A binder at this site has to cover greasy side chains while accommodating the charges beside them. The target, a three-helix bundle dimerization domain-containing protein from Arthrobacter, presents leucines and a tyrosine on its helices, bordered by acidic residues, a histidine and a lysine. Burying the nonpolar surface is favorable, but stripping water from a charged neighbor is costly unless the binder supplies a partner.

Target sequence: MTGEDEARALVAVINNLSERFPEMPRPDIESVVAEEHGNLNGGPVRDYVPLLVEHAAKKRLTKLAAEVRVSGGLSSVLARKQPAVDNP

Starting nanobody (VHH): EVQLVESGGGLVQPGGSLRLSCAASGGTIFLDIIGWFRQAPGKEREFVAAIDGDDGTTAYADSVKGRFTISADNSKNTAYLQMNSLKPEDTAVYYCAKSDGNSFTDWGQGTLVTVSS

Residues are numbered sequentially along each chain, without an antibody numbering scheme. All structures and outcomes here were computed, with each effect judged by comparing modelled interfaces, and none was measured. Each candidate was built on the working design, the best so far, and compared with it.

## Candidate 1: I33Y

The binder's I33, in CDR1, lay against the target's L51, L52 and H55. Editing it to tyrosine gave a far poorer predicted binder, which was set aside. The model could not place this candidate reliably. A long, rigid phenol probably did not fit the space that a compact, branched side chain had filled.

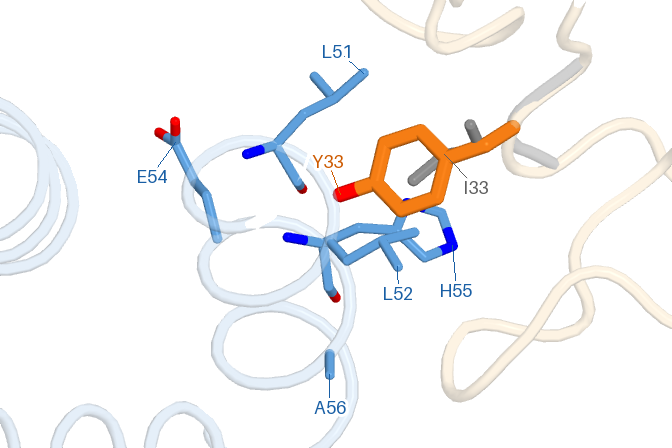
I33Y laid onto the earlier design's pose near target L51, L52 and H55, with the old side chain gray, the new one orange and target residues blue. Here and below, any dashes link polar atoms that lie close in one sampled model; only those that persist from model to model count as bonds in the text.

## Candidate 2: S99I and D100Y

In CDR3, S99 grazed the target's L52 and D100 grazed its K59. With isoleucine and tyrosine in their places, predicted binding was about the same, and the working design stood. I99 settled against L52, while Y100 found no lasting partner. The binder's A59 also gained contact with target Y48, and its N102 with target L40, but the added contacts brought no net benefit.

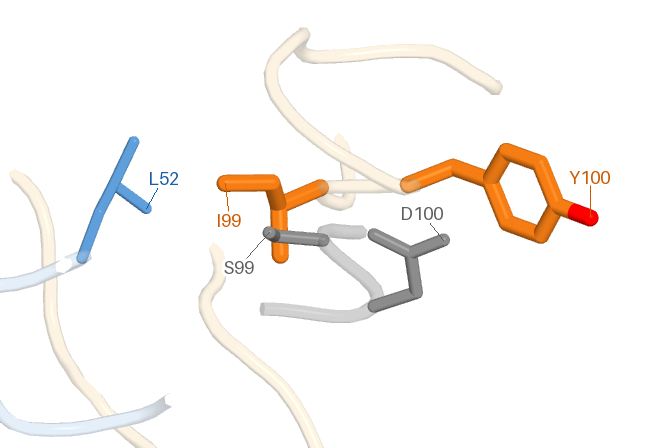
S99I and D100Y, shown with target L52.

## Candidate 3: A59M and G101L

These edits enlarged two small binder residues. A59 in CDR2 had lightly touched the target's D47, Y48 and L51, and G101 in CDR3 its L52, H55 and A56. The candidate was predicted to bind more weakly and was dropped. Its placement was uncertain. Either larger side chain might have crowded the interface, or the loop might have needed glycine's flexibility.

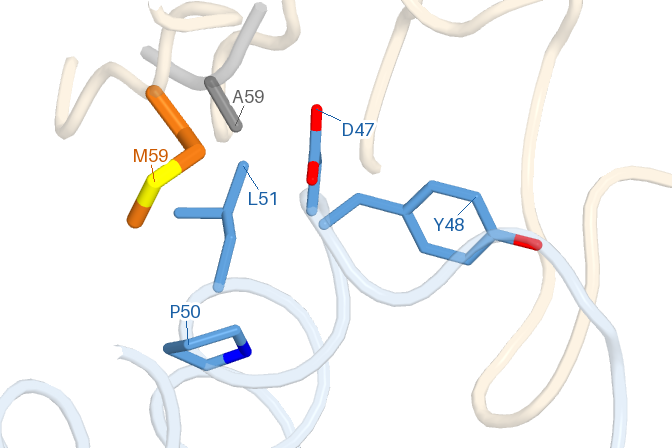
A59M beside target D47, Y48, P50 and L51.

## Candidate 4: I33M

Methionine, flexible and unbranched, replaced the binder isoleucine that met target L51, L52 and H55. The result was a poorer predicted binder, so I33 stayed. No dependable binding geometry emerged. Since methionine is also nonpolar, this result and the tyrosine result together suggested that isoleucine's shape mattered as well as its greasiness.

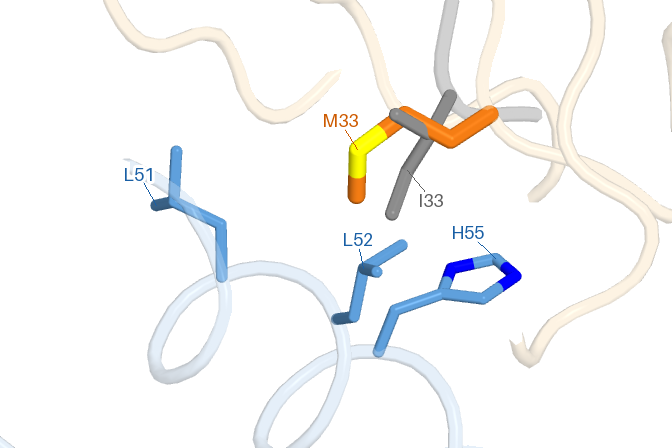
I33M beside target L51, L52 and H55.

## Candidate 5: S99N and D100H

The CDR3 residues that skimmed target L52 and K59 became asparagine and histidine. Predicted binding hardly moved, and neither edit was kept. N99 rested on L52, H100 had no steady contact, and the binder's N102 again reached target L40. Like candidate 2, this one suggested that simply touching L52 from position 99 was not enough.

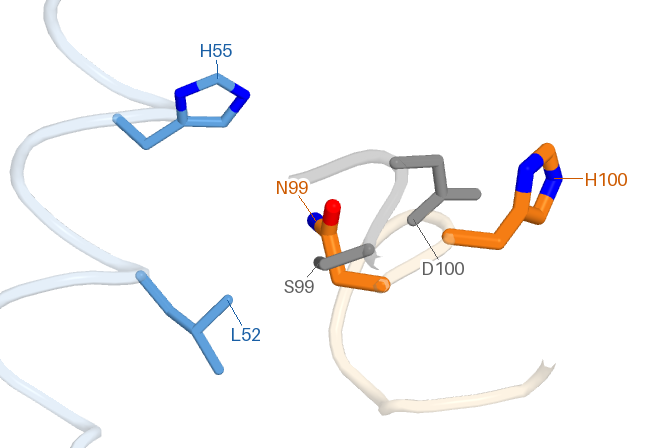
S99N and D100H, shown with target L52 and H55.

## Candidate 6: D55T and T57N

In CDR2, D55 formed a salt bridge with the target's K58, and T57 leaned on its L51. The candidate carrying threonine and asparagine was predicted to bind more tightly and became the working design.

T55 gave up the salt bridge and only brushed target R20, E54 and K58, while N57 formed a hydrogen bond to E54. That bond may have helped, as may the removal of a negative charge near E54, especially with the binder's D52 and D54 already available to pair with K58. The contributions of the two edits could not be separated.

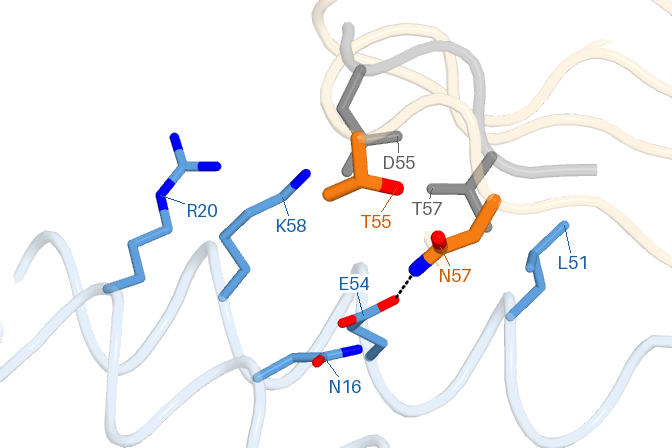
D55T and T57N among target R20, L51, E54 and K58.

## Candidate 7: D52N and F104Y

The binder's D52, in CDR2, paired with target K58 but also sat near the like charge of E54. Its F104, in CDR3, lay against target Y48 and L52. D52N removed a charge, and F104Y added a hydroxyl. Together they made a far poorer predicted binder and were discarded. The model found no convincing arrangement of the complex. Losing the carboxylate or burying the hydroxyl could each have been responsible.

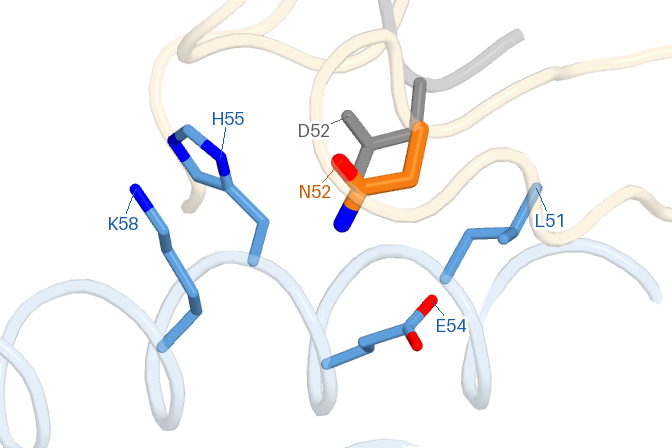
D52N near target L51, E54, H55 and K58.

## Candidate 8: S99E and F104H

Glutamate replaced the binder's S99, which just reached target L52 and H55, and histidine replaced F104, which met Y48 and L52. This candidate was predicted to bind much more weakly and went no further. Its position on the target was unresolved. Both edits brought polar groups toward a nonpolar patch, where shedding water would probably have been costly.

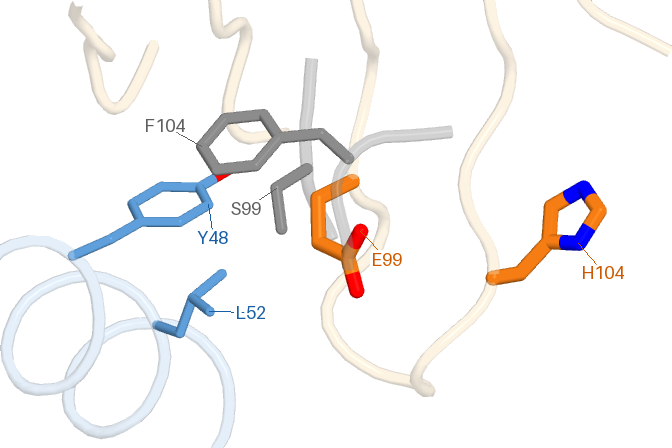
S99E and F104H beside target Y48 and L52.

## Candidate 9: S99E

Here S99E was made alone, at the same light contact with target L52 and H55. It yielded a poorer predicted binder and was not adopted. E99 lay against L52, which could offer its carboxylate no compensation. The loss was smaller than in candidate 8, implying that F104H had added to the damage there.

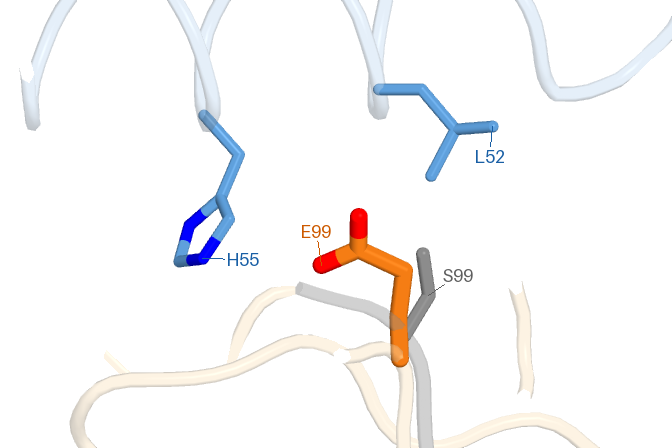
S99E beside target L52 and H55.

## Candidate 10: S99W

The same binder serine, at the fringe of target L52 and H55, became tryptophan. This candidate was a better predicted binder and took over as the working design.

W99 lay on L52, and the binder's N57 gained contact with target L51. The gain came despite the loss of a backbone hydrogen bond from binder L31 to target H55 and of the salt bridge between binder D52 and target K58. Isoleucine, asparagine and glutamate had also reached L52, so the likely advantage was the broad, uncharged surface of the indole ring.

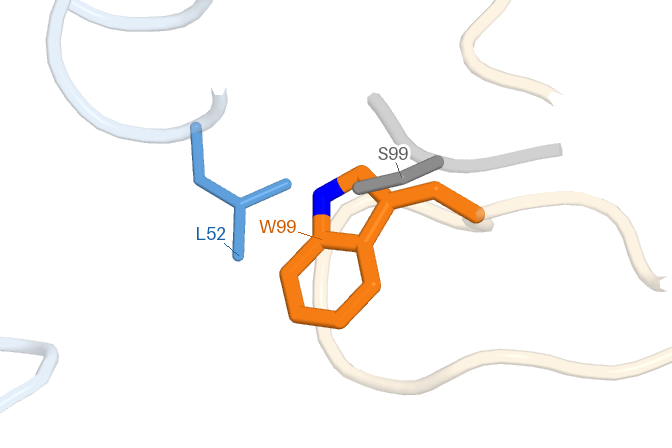
S99W beside target L52.

## Candidate 11: L31E

L31 in CDR1 made only glancing contact with the target's H55. Glutamate in its place left predicted binding essentially unchanged, and the working design was retained. E31 touched H55 just as lightly, suggesting a position exposed enough to accept either a greasy or a charged side chain.

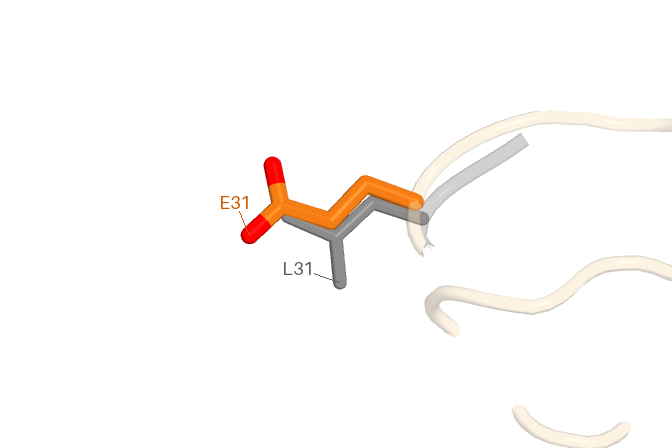
L31E, with no target residue close enough to be drawn.

## Candidate 12: F30S and L31E

L31E, at the edge of target H55, was now combined with an edit to the binder's F30, which had no steady target contact. The pair was predicted to bind more tightly, and both edits entered the working design.

S30 remained clear of the target, and E31 still only grazed H55, so the contacts did not explain the gain. Because L31E alone had been neutral, the difference pointed to F30S, by itself or in concert with E31, perhaps through the shape of CDR1.

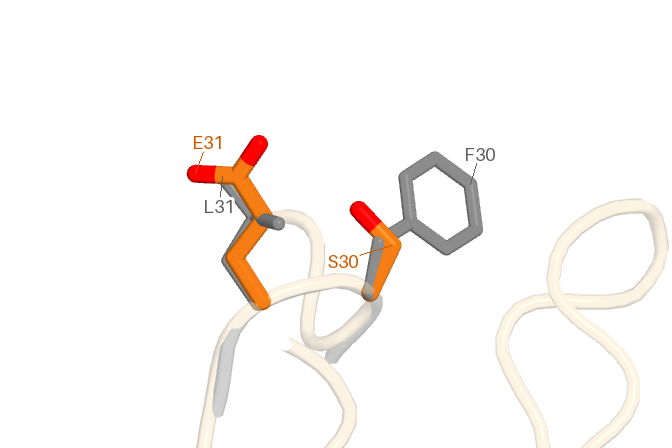
L31E and F30S, with no target residue near enough to appear.

## Candidate 13: E31I and F104S

The binder's E31, just within reach of target H55, became isoleucine, and F104, which rested on target Y48, became serine. A far poorer predicted binder resulted, and it was rejected. The model could not settle on a complex. Position 31 had tolerated both leucine and glutamate, so losing the aromatic ring was the likelier cause, although it was not tested alone.

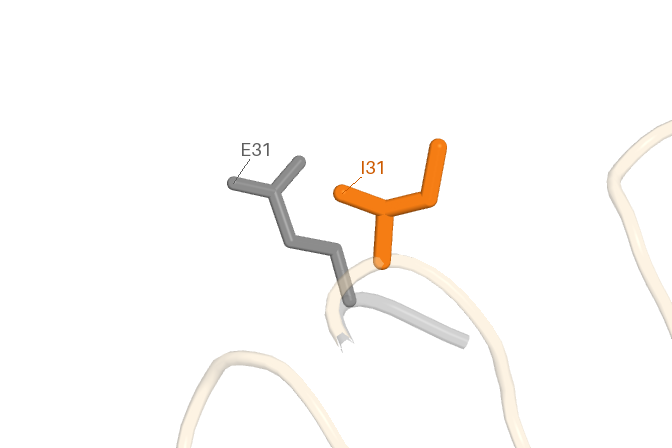
E31I laid onto the earlier design's pose, with no target residue close enough to be drawn.

## Candidate 14: S103E

S103 in CDR3 had no lasting contact with the target. Its edit to glutamate made no appreciable difference to predicted binding and was not carried forward. E103 found no partner either. Unlike glutamate at position 99, it could presumably keep its charge in water.

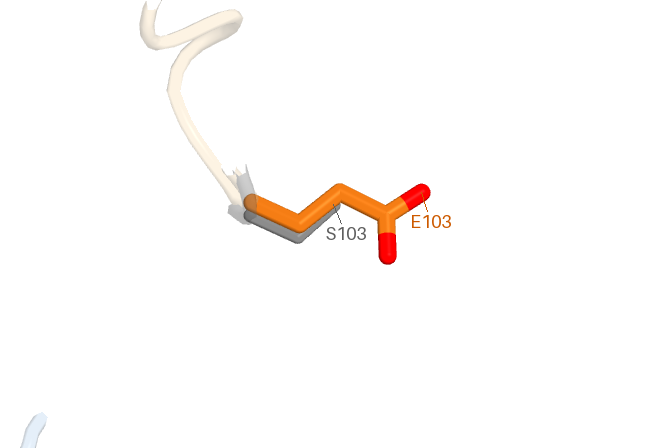
S103E, with no target residue in drawing range.

## Candidate 15: T55F

The binder's T55 skirted target E54, H55 and K58. With phenylalanine there, the candidate was predicted to bind more weakly, so threonine remained. F55 pressed against target R20, E54 and K58, while binder N57 lost its contact with target L51. The ring may have screened charged groups from water and disturbed CDR2.

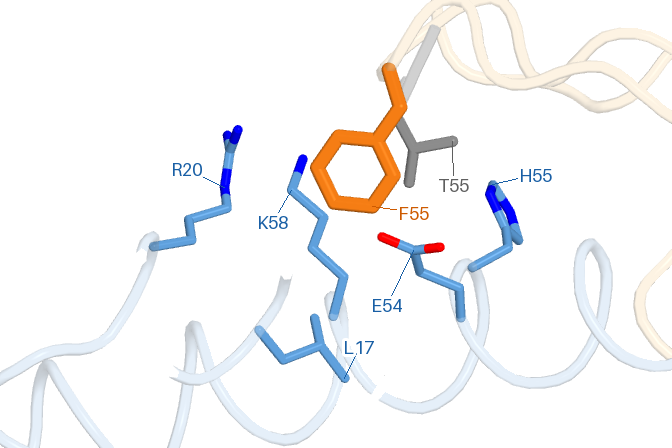
T55F among target R20, E54, H55 and K58.

## Candidate 16: D54E and W99Y

The binder's D54 lay along target K58 and formed a salt bridge with it, while W99 by now spanned target L40 and L52. Lengthening the acid and shrinking the ring produced a poorer predicted binder, and neither edit was kept. E54 of the binder preserved the salt bridge and added contact with target H55, whereas Y99 held L52 but missed L40. The reduced nonpolar coverage was a plausible cause, though the longer acid might have contributed.

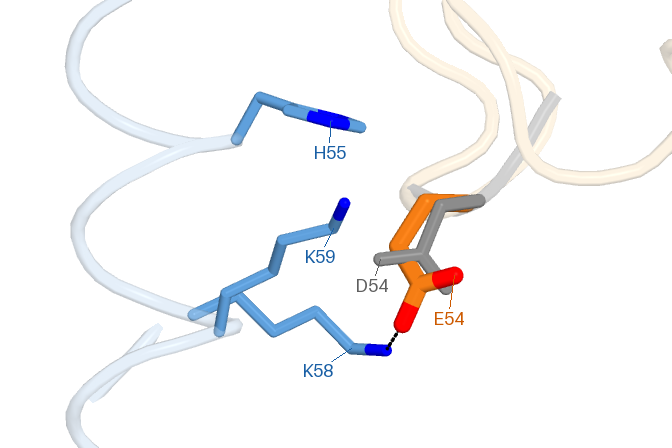
D54E near target H55, K58 and K59.

## Candidate 17: N57S and W99N

Two binder side chains were shortened: N57, which touched target L51 and hydrogen-bonded to E54, and W99, which covered L40 and L52. The candidate was predicted to bind more weakly and was passed over. S57 kept the hydrogen bond but lost L51, and N99 merely brushed L52. The binder's T55 gained contact with target E54 and a backbone hydrogen bond to R20, apparently too little to offset the uncovered leucines.

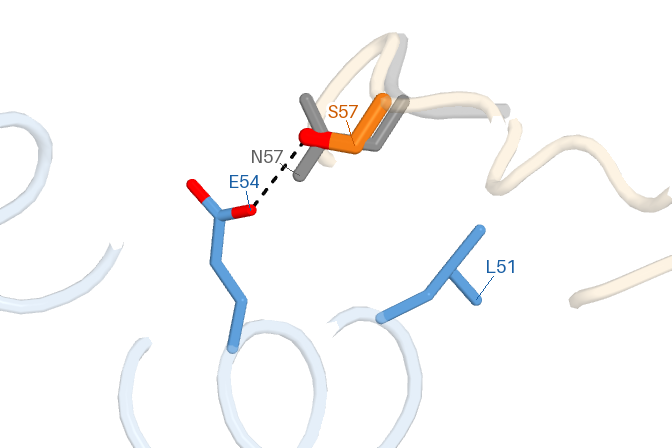
N57S beside target L51 and E54.

## Candidate 18: D52N

In the working design, binder D52 lay against target L51 and H55 and formed a hydrogen bond to H55. Asparagine alone in its place made a far poorer predicted binder, so aspartate stayed.

N52 retained L51 but lost H55. Elsewhere, binder N57 lost target L51, and binder E31 gained a backbone hydrogen bond to H55. The two side chains are almost the same size, so the carboxylate, a stronger hydrogen-bond acceptor, was probably what mattered. D52N might therefore have been enough to explain candidate 7, leaving the effect of F104Y unknown.

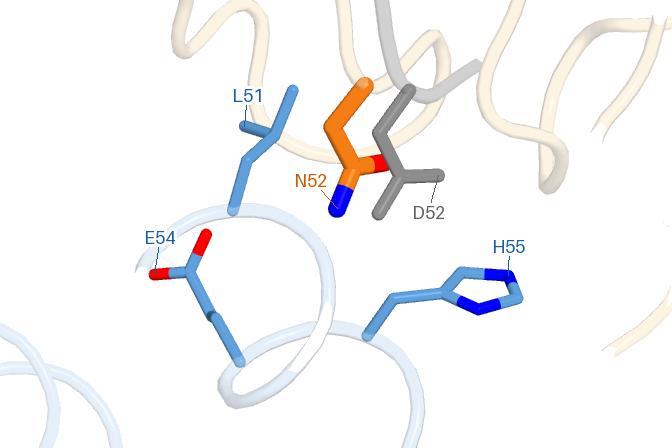
D52N beside target L51, E54 and H55.

## The final design and its site

The best design overall was candidate 12, which carried F30S, L31E, D55T, T57N and S99W. It was a far better predicted binder than the starting nanobody, and its interface was modelled with confidence.

Final sequence: EVQLVESGGGLVQPGGSLRLSCAASGGTISEDIIGWFRQAPGKEREFVAAIDGDTGNTAYADSVKGRFTISADNSKNTAYLQMNSLKPEDTAVYYCAKWDGNSFTDWGQGTLVTVSS

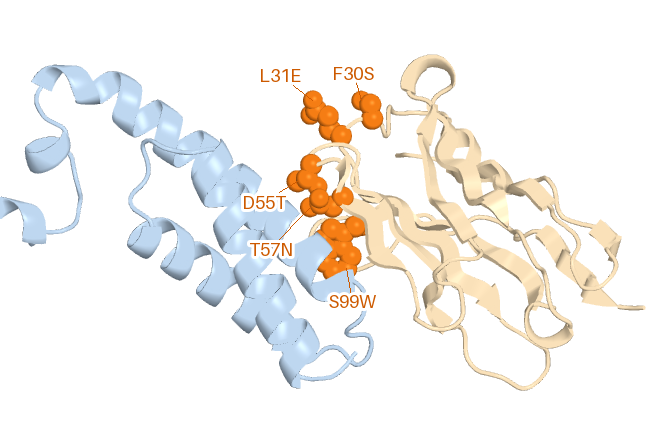
The whole final complex, with the target pale blue, the binder pale orange and the side chains that differ from the start as orange spheres.

The predictions favored close-fitting nonpolar cover for the target's leucines and tyrosine. On the binder, that meant compact isoleucine at 33 against L51, L52 and H55, and broad tryptophan at 99 across L40 and L52. Target Y48 was met by binder F104, A59 and the framework residues F37 and F47, the last also reaching target V45 and D47. Every candidate that altered F104 or A59 fared worse, though always with a second edit, and the framework pair was never varied.

Along the charged border, the predictions favored specific polar partners: binder D52 for target H55, binder D54 for target K58, and binder N57 to hydrogen-bond with target E54 while touching L51. Modest, polar threonine suited binder position 55, and serine was favored at 30 alongside E31, for reasons the contacts did not reveal.

The edits to avoid, by these predictions, were a longer or bulkier side chain at 33, an acid at 99, a phenyl ring at 55 and, especially, neutralizing D52. Added contacts were most promising where the side chain's shape and chemistry matched the surface beneath it.